Q: The target is a phage protein, with the sequence MGLLPARTAVLNYMSTVDEADTQQVMLALKSQYGREKQFTEPLFLEHLMSLECNGYLEQTGYDLDELGNLRIRYKITEDGQSAVEKYVVKEFRH

The starting nanobody, numbered sequentially like the target, is QVQLVESGGGLVQAGGSLRLSCAASRSTYRIYLMGWYRQAPGKQRELVADIDINGNTKYADSVKGRFTIARDNAKNTAYLQMNSLKPEDTAVYYCNAHLIGNTFSRLWGQGTQVTVSS

Modelled complex:
Amino acid sequence: MGLLPARTAVLNYMSTVDEADTQQVMLALKSQYGREKQFTEPLFLEHLMSLECNGYLEQTGYDLDELGNLRIRYKITEDGQSAVEKYVVKEFRH
Amino acid sequence: QVQLVESGGGLVQAGGSLRLSCAASRSTYRIYLMGWYRQAPGKQRELVADIDINGNTKYADSVKGRFTIARDNAKNTAYLQMNSLKPEDTAVYYCNAHLIGNTFSRLWGQGTQVTVSS
């Protein structure tokens, strides 16, 4: 059984939490995706920004960590929750 | 290589205004966050204002209501309008940008002196 596409996996994870930033998403998906070439913070921020553009996530804030690294926080929208339900149903086929 | 080009500093009387500009040179990277920090002699560098790619802003409490940050994403340029300037605003102002490419990068401008006389 193959993995979900990374962008879909990001959205699915966001449906299980109130809020997350890029690093928190990557930490949650590290066991499944951490060995892939595309498992990088910039690529995962691109996934989050794309999901926001489609209306599935909304930005809740930004700040810098103690090292000056950018942290951008998101939460899932009602449209995003609906999209997750549709993808999960499609994956459970006989 | 991306460089930040700053302009707009100088000497001004208290109550006056200045407008700082910070333009990123040509870049294939997206610039997520742009802003200004300032550093007065003997003090730590502090955030003045920043603005993200979506137009969300933050301001230091000491400048709220007096300073306004804006950006023009087509020109990769940010502007800081500084009104009702006080001697306490005297500092070197540094443009700062966070870029998204193959990695995250943080760039600093050369700094521009702002001096507010009483």
């Amino acid at each position: 059984m193959g993995l979900l596409p990374a962008r879909t996996a990001v959205l699915n994870y966001m449906s299980t939490v109130d809020e997350a930033d890029t690093q928190q998403v990557m930490l949650a998906l590290k066991s499944q995706y951490g060995r892939e070439k595309q498992f990088t913070e910039p690529l995962f921020l691109e996934h989050l920004m794309s999901l926001e553009c489609n209306g599935y996530l909304e930005q809740t804030g930004y700040d810098l960590d103690e090292l000056g690294n950018l942290r951008i926080r998101y939460k899932i929208t009602e449209d995003g929750q609906s999209a997750v339900e549709k993808y999960v149903v499609k994956e459970f086929r006989h | 290589q991306v460089q930040l080009v700053e302009s707009g500093g100088g000497l001004v009387q208290a109550g006056g205004s200045l407008r700082l500009s910070c333009a990123a040179s040509r870049s294939t990277y997206r610039i997520y966050l742009m802003g200004w920090y300032r550093q007065a002699p003997g003090k730590q560098r502090e955030l003045v204002a920043d603005i993200d790619i979506n137009g969300n802003t933050k301001y230091a409490d000491s400048v709220k209501g007096r300073f306004t940050i804006a950006r023009d994403n087509a020109k990769n340029t940010a502007y800081l309008q500084m009104n009702s300037l006080k001697p306490e605003d005297t500092a070197v102002y540094y443009c700062n940008a966070h870029l998204i490419g193959n990695t995250f990068s943080r760039l600093w401008g050369q700094g521009t002196q702002v001096t507010v006389s009483s």

A: Every structure and outcome discussed here is a computed prediction, and none is a measurement.

Q: What does Y32F+H98F do to the nanobody?

A: It scores above the start and becomes the parent sequence. In CDR1, F32 keeps the tyrosine's contacts with target M49, L70 and I72. In CDR3, F98 still lies against target L64 and L70 but gives up the histidine's hydrogen bond to the target G68 backbone. Binder N54 gains a hydrogen bond to target E52. Less polar rings plausibly suit these hydrophobic neighbours, though neither substitution can be credited alone.

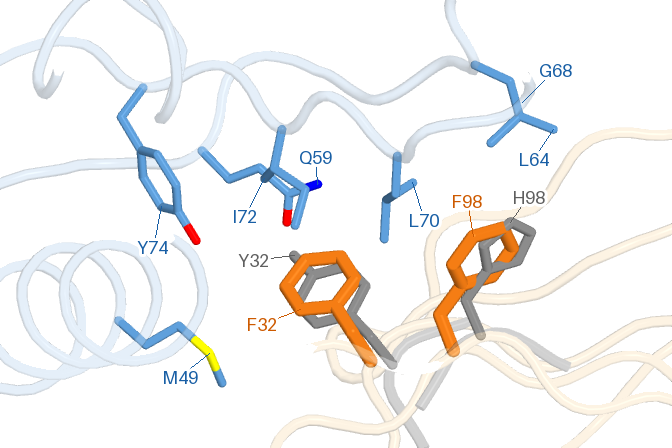
Y32F+H98F near target M49, L64, L70 and I72, with old side chains gray, new ones orange and target residues blue. Each close-up shows one of several predicted models, with close polar atoms joined by dashes; the description keeps to bonds found in a majority of the models.

Q: How does D50I+N56F fare in CDR2?

A: Predicted affinity is much lower, and the complex cannot be placed reliably. In the parent sequence, D50 hydrogen-bonds to target Y62, and N56 to target Q59 and Y62. Hydrophobic side chains cannot make such bonds, which may explain the loss.

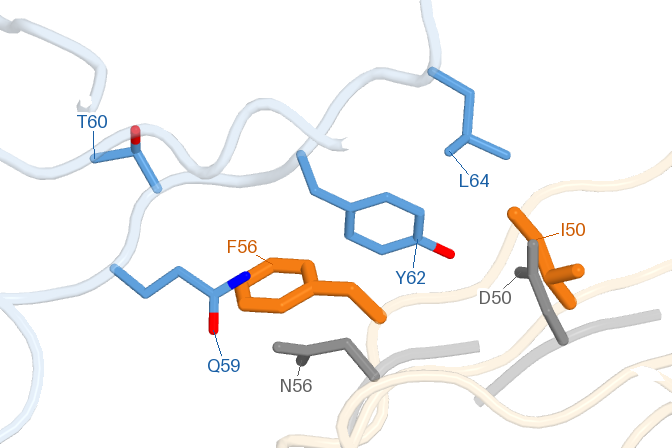
D50I+N56F near target Q59 and Y62.

Q: What about L33T in CDR1?

A: It scores far below the parent sequence. Leucine touches target Y62 and L70, whereas the shorter, polar threonine reaches only Y62. Binder K58 gains a salt bridge to target D63, but binder N56 and K58 lose backbone hydrogen bonds to target Y62, and binder F32 leaves target M49. Leucine's shape may hold the surrounding contacts in register.

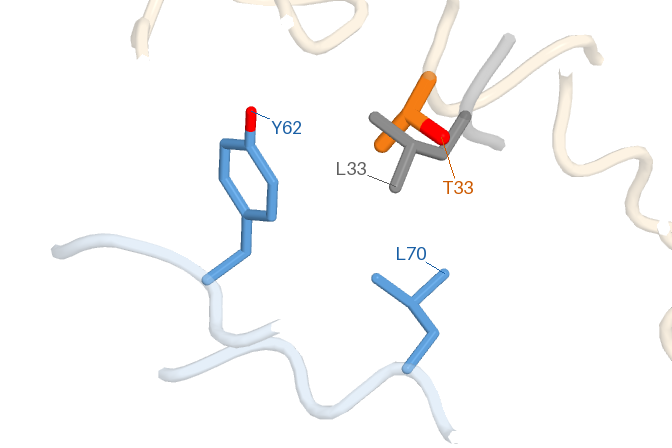
L33T beside target Y62 and L70.

Q: And R106D in CDR3?

A: That brings a large predicted loss, with no dependable binding geometry. R106 only grazes target L64 and G68, so its contacts don't explain this. Reversing the charge could be unfavorable near an acidic target surface, or could disturb the loop.

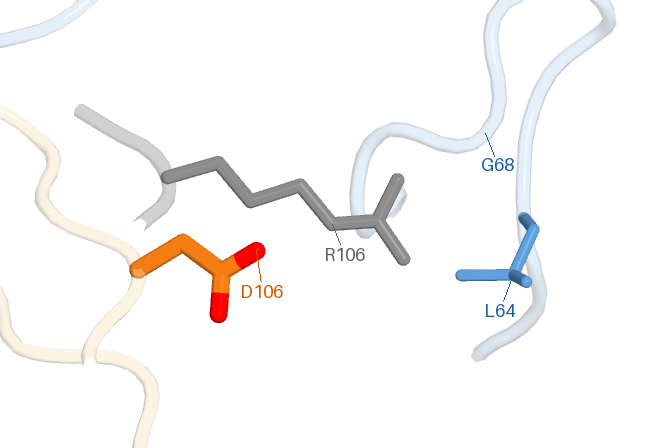
R106D with target L64 and G68.

Q: How does N56R+F98P compare?

A: It is far inferior by the score, and its placement is uncertain. Arginine is much longer than the asparagine that bonds to target Q59 and Y62. Proline removes the ring lying against target L64 and L70 and constrains the CDR3 backbone. Either could be responsible.

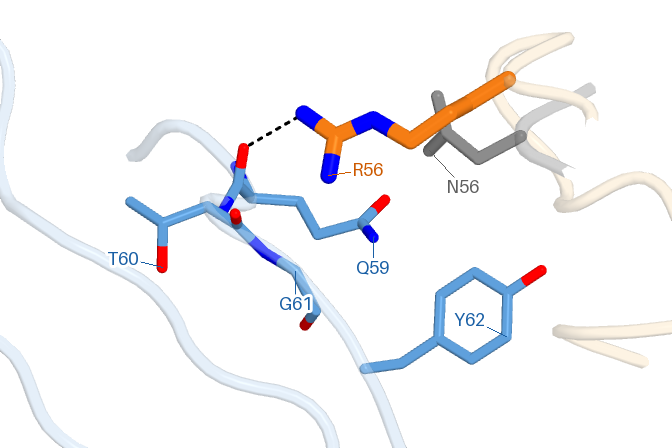
N56R near target Q59 and Y62.

Q: What happens with N54R+F104Y?

A: Predicted affinity is lower. In CDR2, R54 trades hydrogen bonds to target E52 and Q59 for a salt bridge to E52. In CDR3, Y104 stays against target L70 and bonds to its backbone, but loses the phenylalanine's contact with target L45. Binder F32 and L33 also lose hydrophobic contacts, and binder N56 its bond to target Q59. The new polar interactions apparently don't compensate.

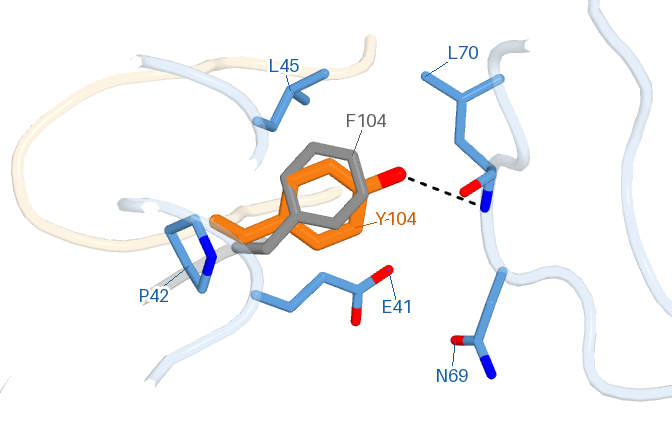
F104Y near target L45 and L70.

Q: What does D52E+K58H give?

A: A large predicted loss, with no trustworthy pose. Binder D52 normally hydrogen-bonds to target Q59 and rests against target Y62, while binder K58 bonds to the Y62 backbone. Both substitutions stay polar, so reach and shape may matter in this part of CDR2, though their effects can't be separated.

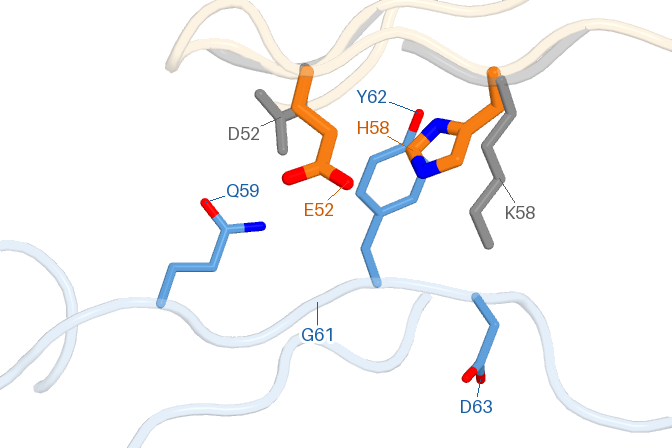
D52E+K58H laid onto the earlier design's pose, near target Q59 and Y62.

Q: How does L33I do?

A: It scores far below the parent sequence. Isoleucine still touches target Y62 and L70, but binder F32 moves from target M49 toward Y62, and binder N56 and K58 each lose a hydrogen bond. Like threonine, isoleucine branches next to the backbone, which may displace its neighbours. Hydrophobicity alone seems insufficient here.

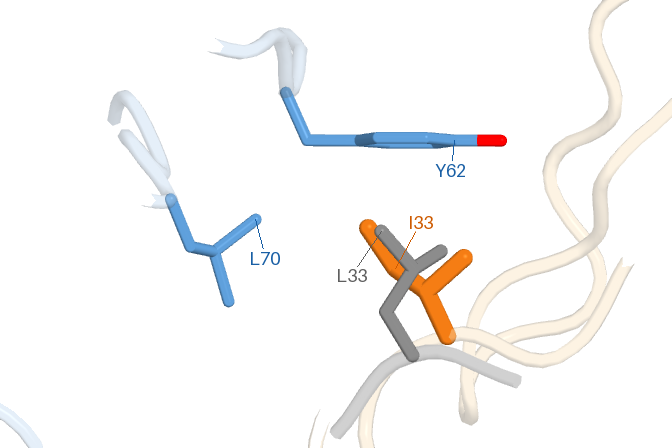
L33I beside target Y62 and L70.

Q: What is the outcome for D52Y+R106T?

A: Predicted affinity is much lower, and the binding mode is unresolved. A bulky ring replaces the small aspartate that bonds to target Q59, and threonine removes a positive charge at the interface's edge. Both candidates that replace R106 fare poorly, but crowding at binder position 52 could also contribute.

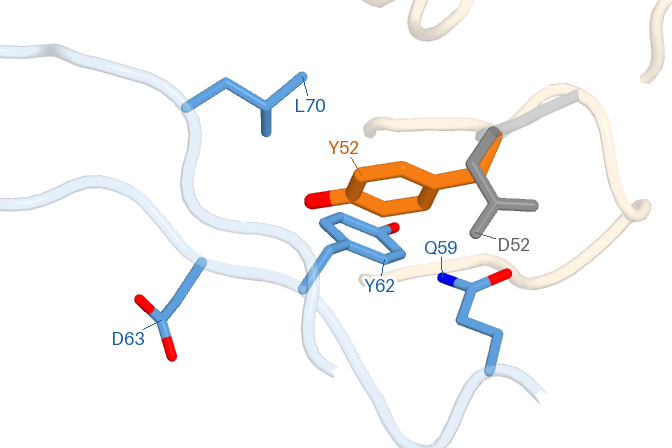
D52Y laid onto the earlier design's pose, near target Q59 and Y62.

Q: What does F98I do?

A: It is inferior by the score. Phenylalanine spans target L64 and L70, while isoleucine holds only L70. Binder F32 shifts from target M49 toward Q59 and Y62, binder L33 loses target L70, and a salt bridge from binder R30 to target E46 disappears as one from binder K58 to target D63 forms. The ring's breadth probably helps seat the nanobody.

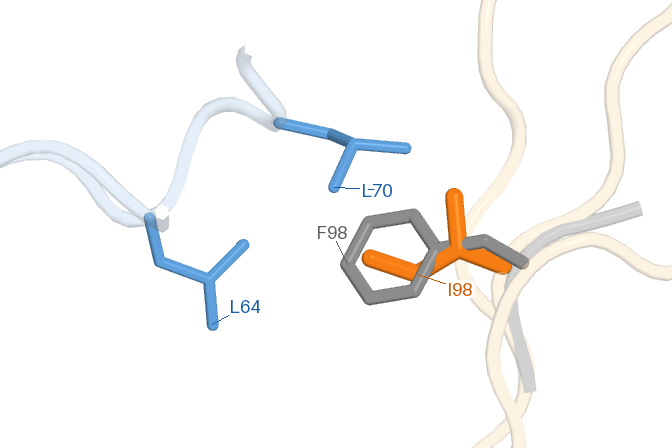
F98I near target L64 and L70, with the old binder laid onto the new pose.

Q: And F104L?

A: This is a predicted gain, and the candidate becomes the parent sequence. Leucine keeps the contact with target L70 and touches target E41 instead of L45. Binder F32 now reaches L45, and binder I100 reaches target P42. A smaller hydrophobic side chain may let these neighbours settle closer to the target's helix.

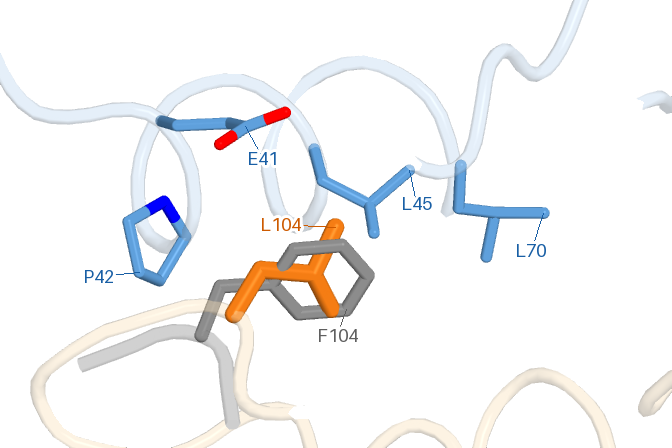
F104L among target E41, P42, L45 and L70.

Q: How does R30N+L104Q perform?

A: It scores far below the new parent sequence. In CDR1, N30 makes no lasting contact, so the salt bridge to target E46 is gone. Q104 replaces leucine's packing against target E41 and L70 with a hydrogen bond to the L70 backbone. Binder F32 also loses target L45 and M49. Both the missing charge and the added polarity are plausible causes.

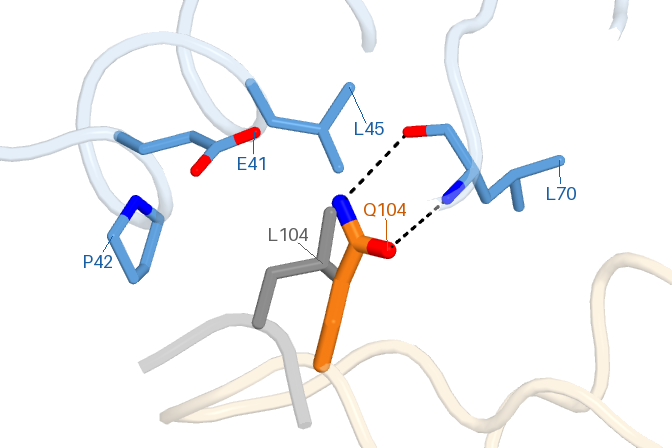
L104Q near target E41, L45 and L70.

Q: What about I51A+I53L in CDR2?

A: Predicted affinity is lower. Binder position 51 only brushes target Y62 with either side chain, but L53 nearly loses the isoleucine's contact with target M49. Binder F32 loses target L45, and binder I100 loses target E46. Poorer cover of M49 may be the cause, or alanine may give the loop less support.

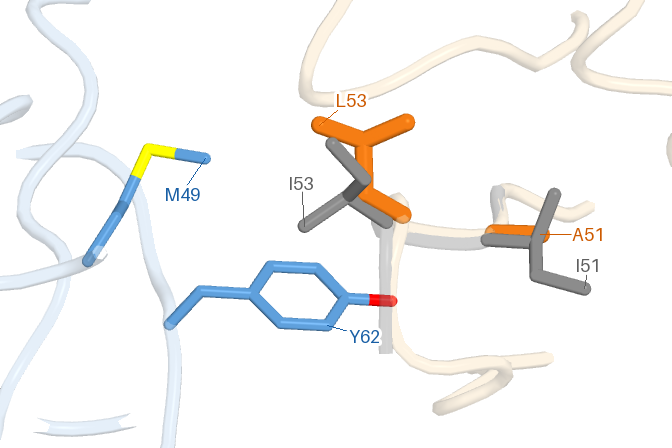
I51A+I53L with target M49 and Y62.

Q: What does F98I do now that the parent sequence has L104?

A: Here it is a large predicted loss. Isoleucine hardly reaches target L64 or L70, both of which the ring contacts. Binder F32 loses target L45 and M49, and binder L33 loses target L70, although the salt bridge from binder K58 to target D63 reappears. Leucine at 104 does not seem to make the ring dispensable.

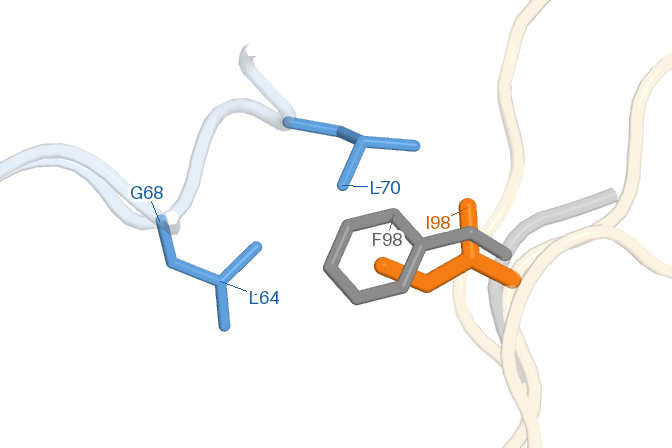
F98I near target L64, G68 and L70.

Q: And F98L?

A: It is far inferior by the score. Leucine holds target L70 but not L64, and binder F32, L33 and I53 lose target L45, L70 and M49, respectively. Binder K58 again pairs with target D63. Since both aliphatic replacements fall short, a flat ring spanning the two target leucines is probably what counts.

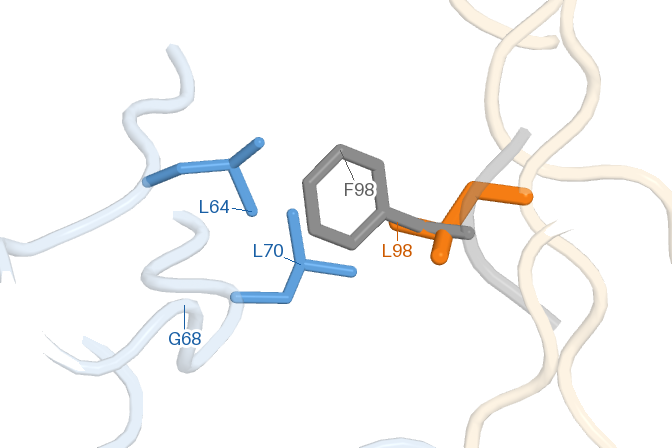
F98L near target L64, G68 and L70.

Q: How does I100L+L104F fare in CDR3?

A: Predicted affinity is much lower. I100 contacts target P42, L45, E46 and M49, whereas L100 keeps only M49. The restored F104 touches target L45, L70 and I72, but binder F32 loses L45 and M49, and binder R30 loses its salt bridge. Phenylalanine already scores below leucine at 104, so I100L cannot take all the blame.

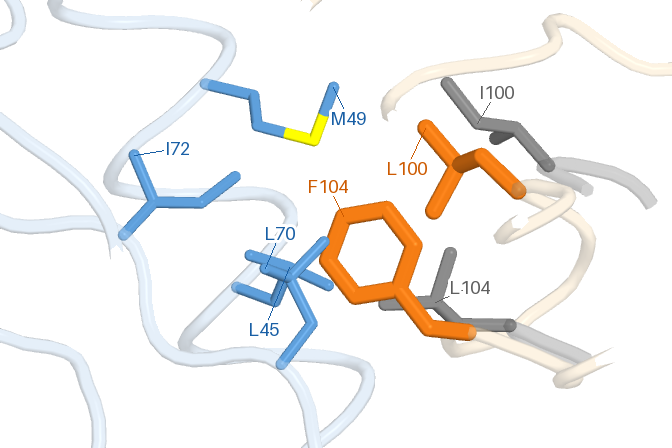
I100L+L104F near target L45, M49, L70 and I72, with the old binder laid onto the new pose.

Q: What does L33V+D52T give?

A: It scores far below the parent sequence, with no reliable pose. Valine puts another beta-branched side chain where leucine meets target Y62 and L70, and threonine removes the carboxylate that bonds to target Q59. This fits the other results at both positions without isolating either.

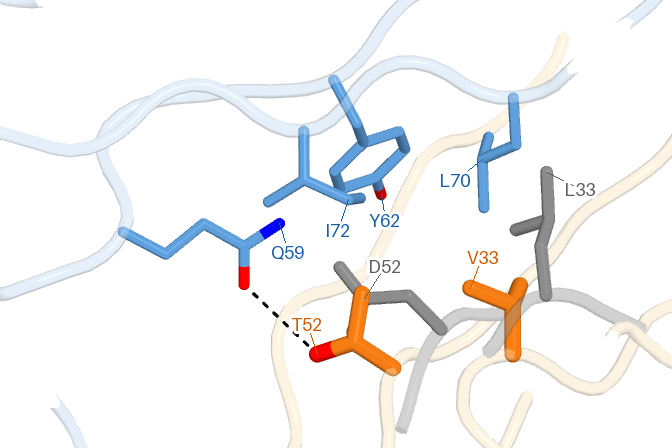
L33V+D52T near target Q59, Y62 and L70.

Q: Which design is best overall?

A: The one carrying Y32F+H98F+F104L, which scores far above the start and has a confidently predicted interface. Its sequence is QVQLVESGGGLVQAGGSLRLSCAASRSTYRIFLMGWYRQAPGKQRELVADIDINGNTKYADSVKGRFTIARDNAKNTAYLQMNSLKPEDTAVYYCNAFLIGNTLSRLWGQGTQVTVSS

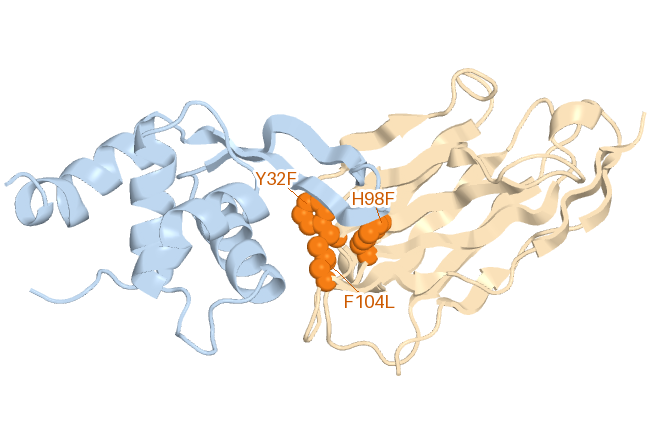
The whole final complex, target pale blue and binder pale orange, with side chains that differ from the start as orange spheres.

Q: What does this target want from a binder?

A: The predictions favor closely fitted hydrophobic side chains over target L45, M49, L64, L70 and I72. On the binder, that means phenylalanine at 98, leucine at 33 and the compact leucine at 104. F32, I53 and I100 complete the patch, though their substitutions come only in pairs.

They also favor keeping the polar CDR2 residues D50, D52, N54, N56 and K58, which together hydrogen-bond to target E52, Q59 and Y62, along with binder R30 opposite target E46, and binder R106, whose role is unexplained.

They disfavor beta-branching at binder position 33, losing the ring at 98, and probably polar groups at 104 or bulkier side chains among the polar CDR2 residues. A new salt bridge or hydrogen bond is no sign of predicted improvement when the hydrophobic contacts around it loosen.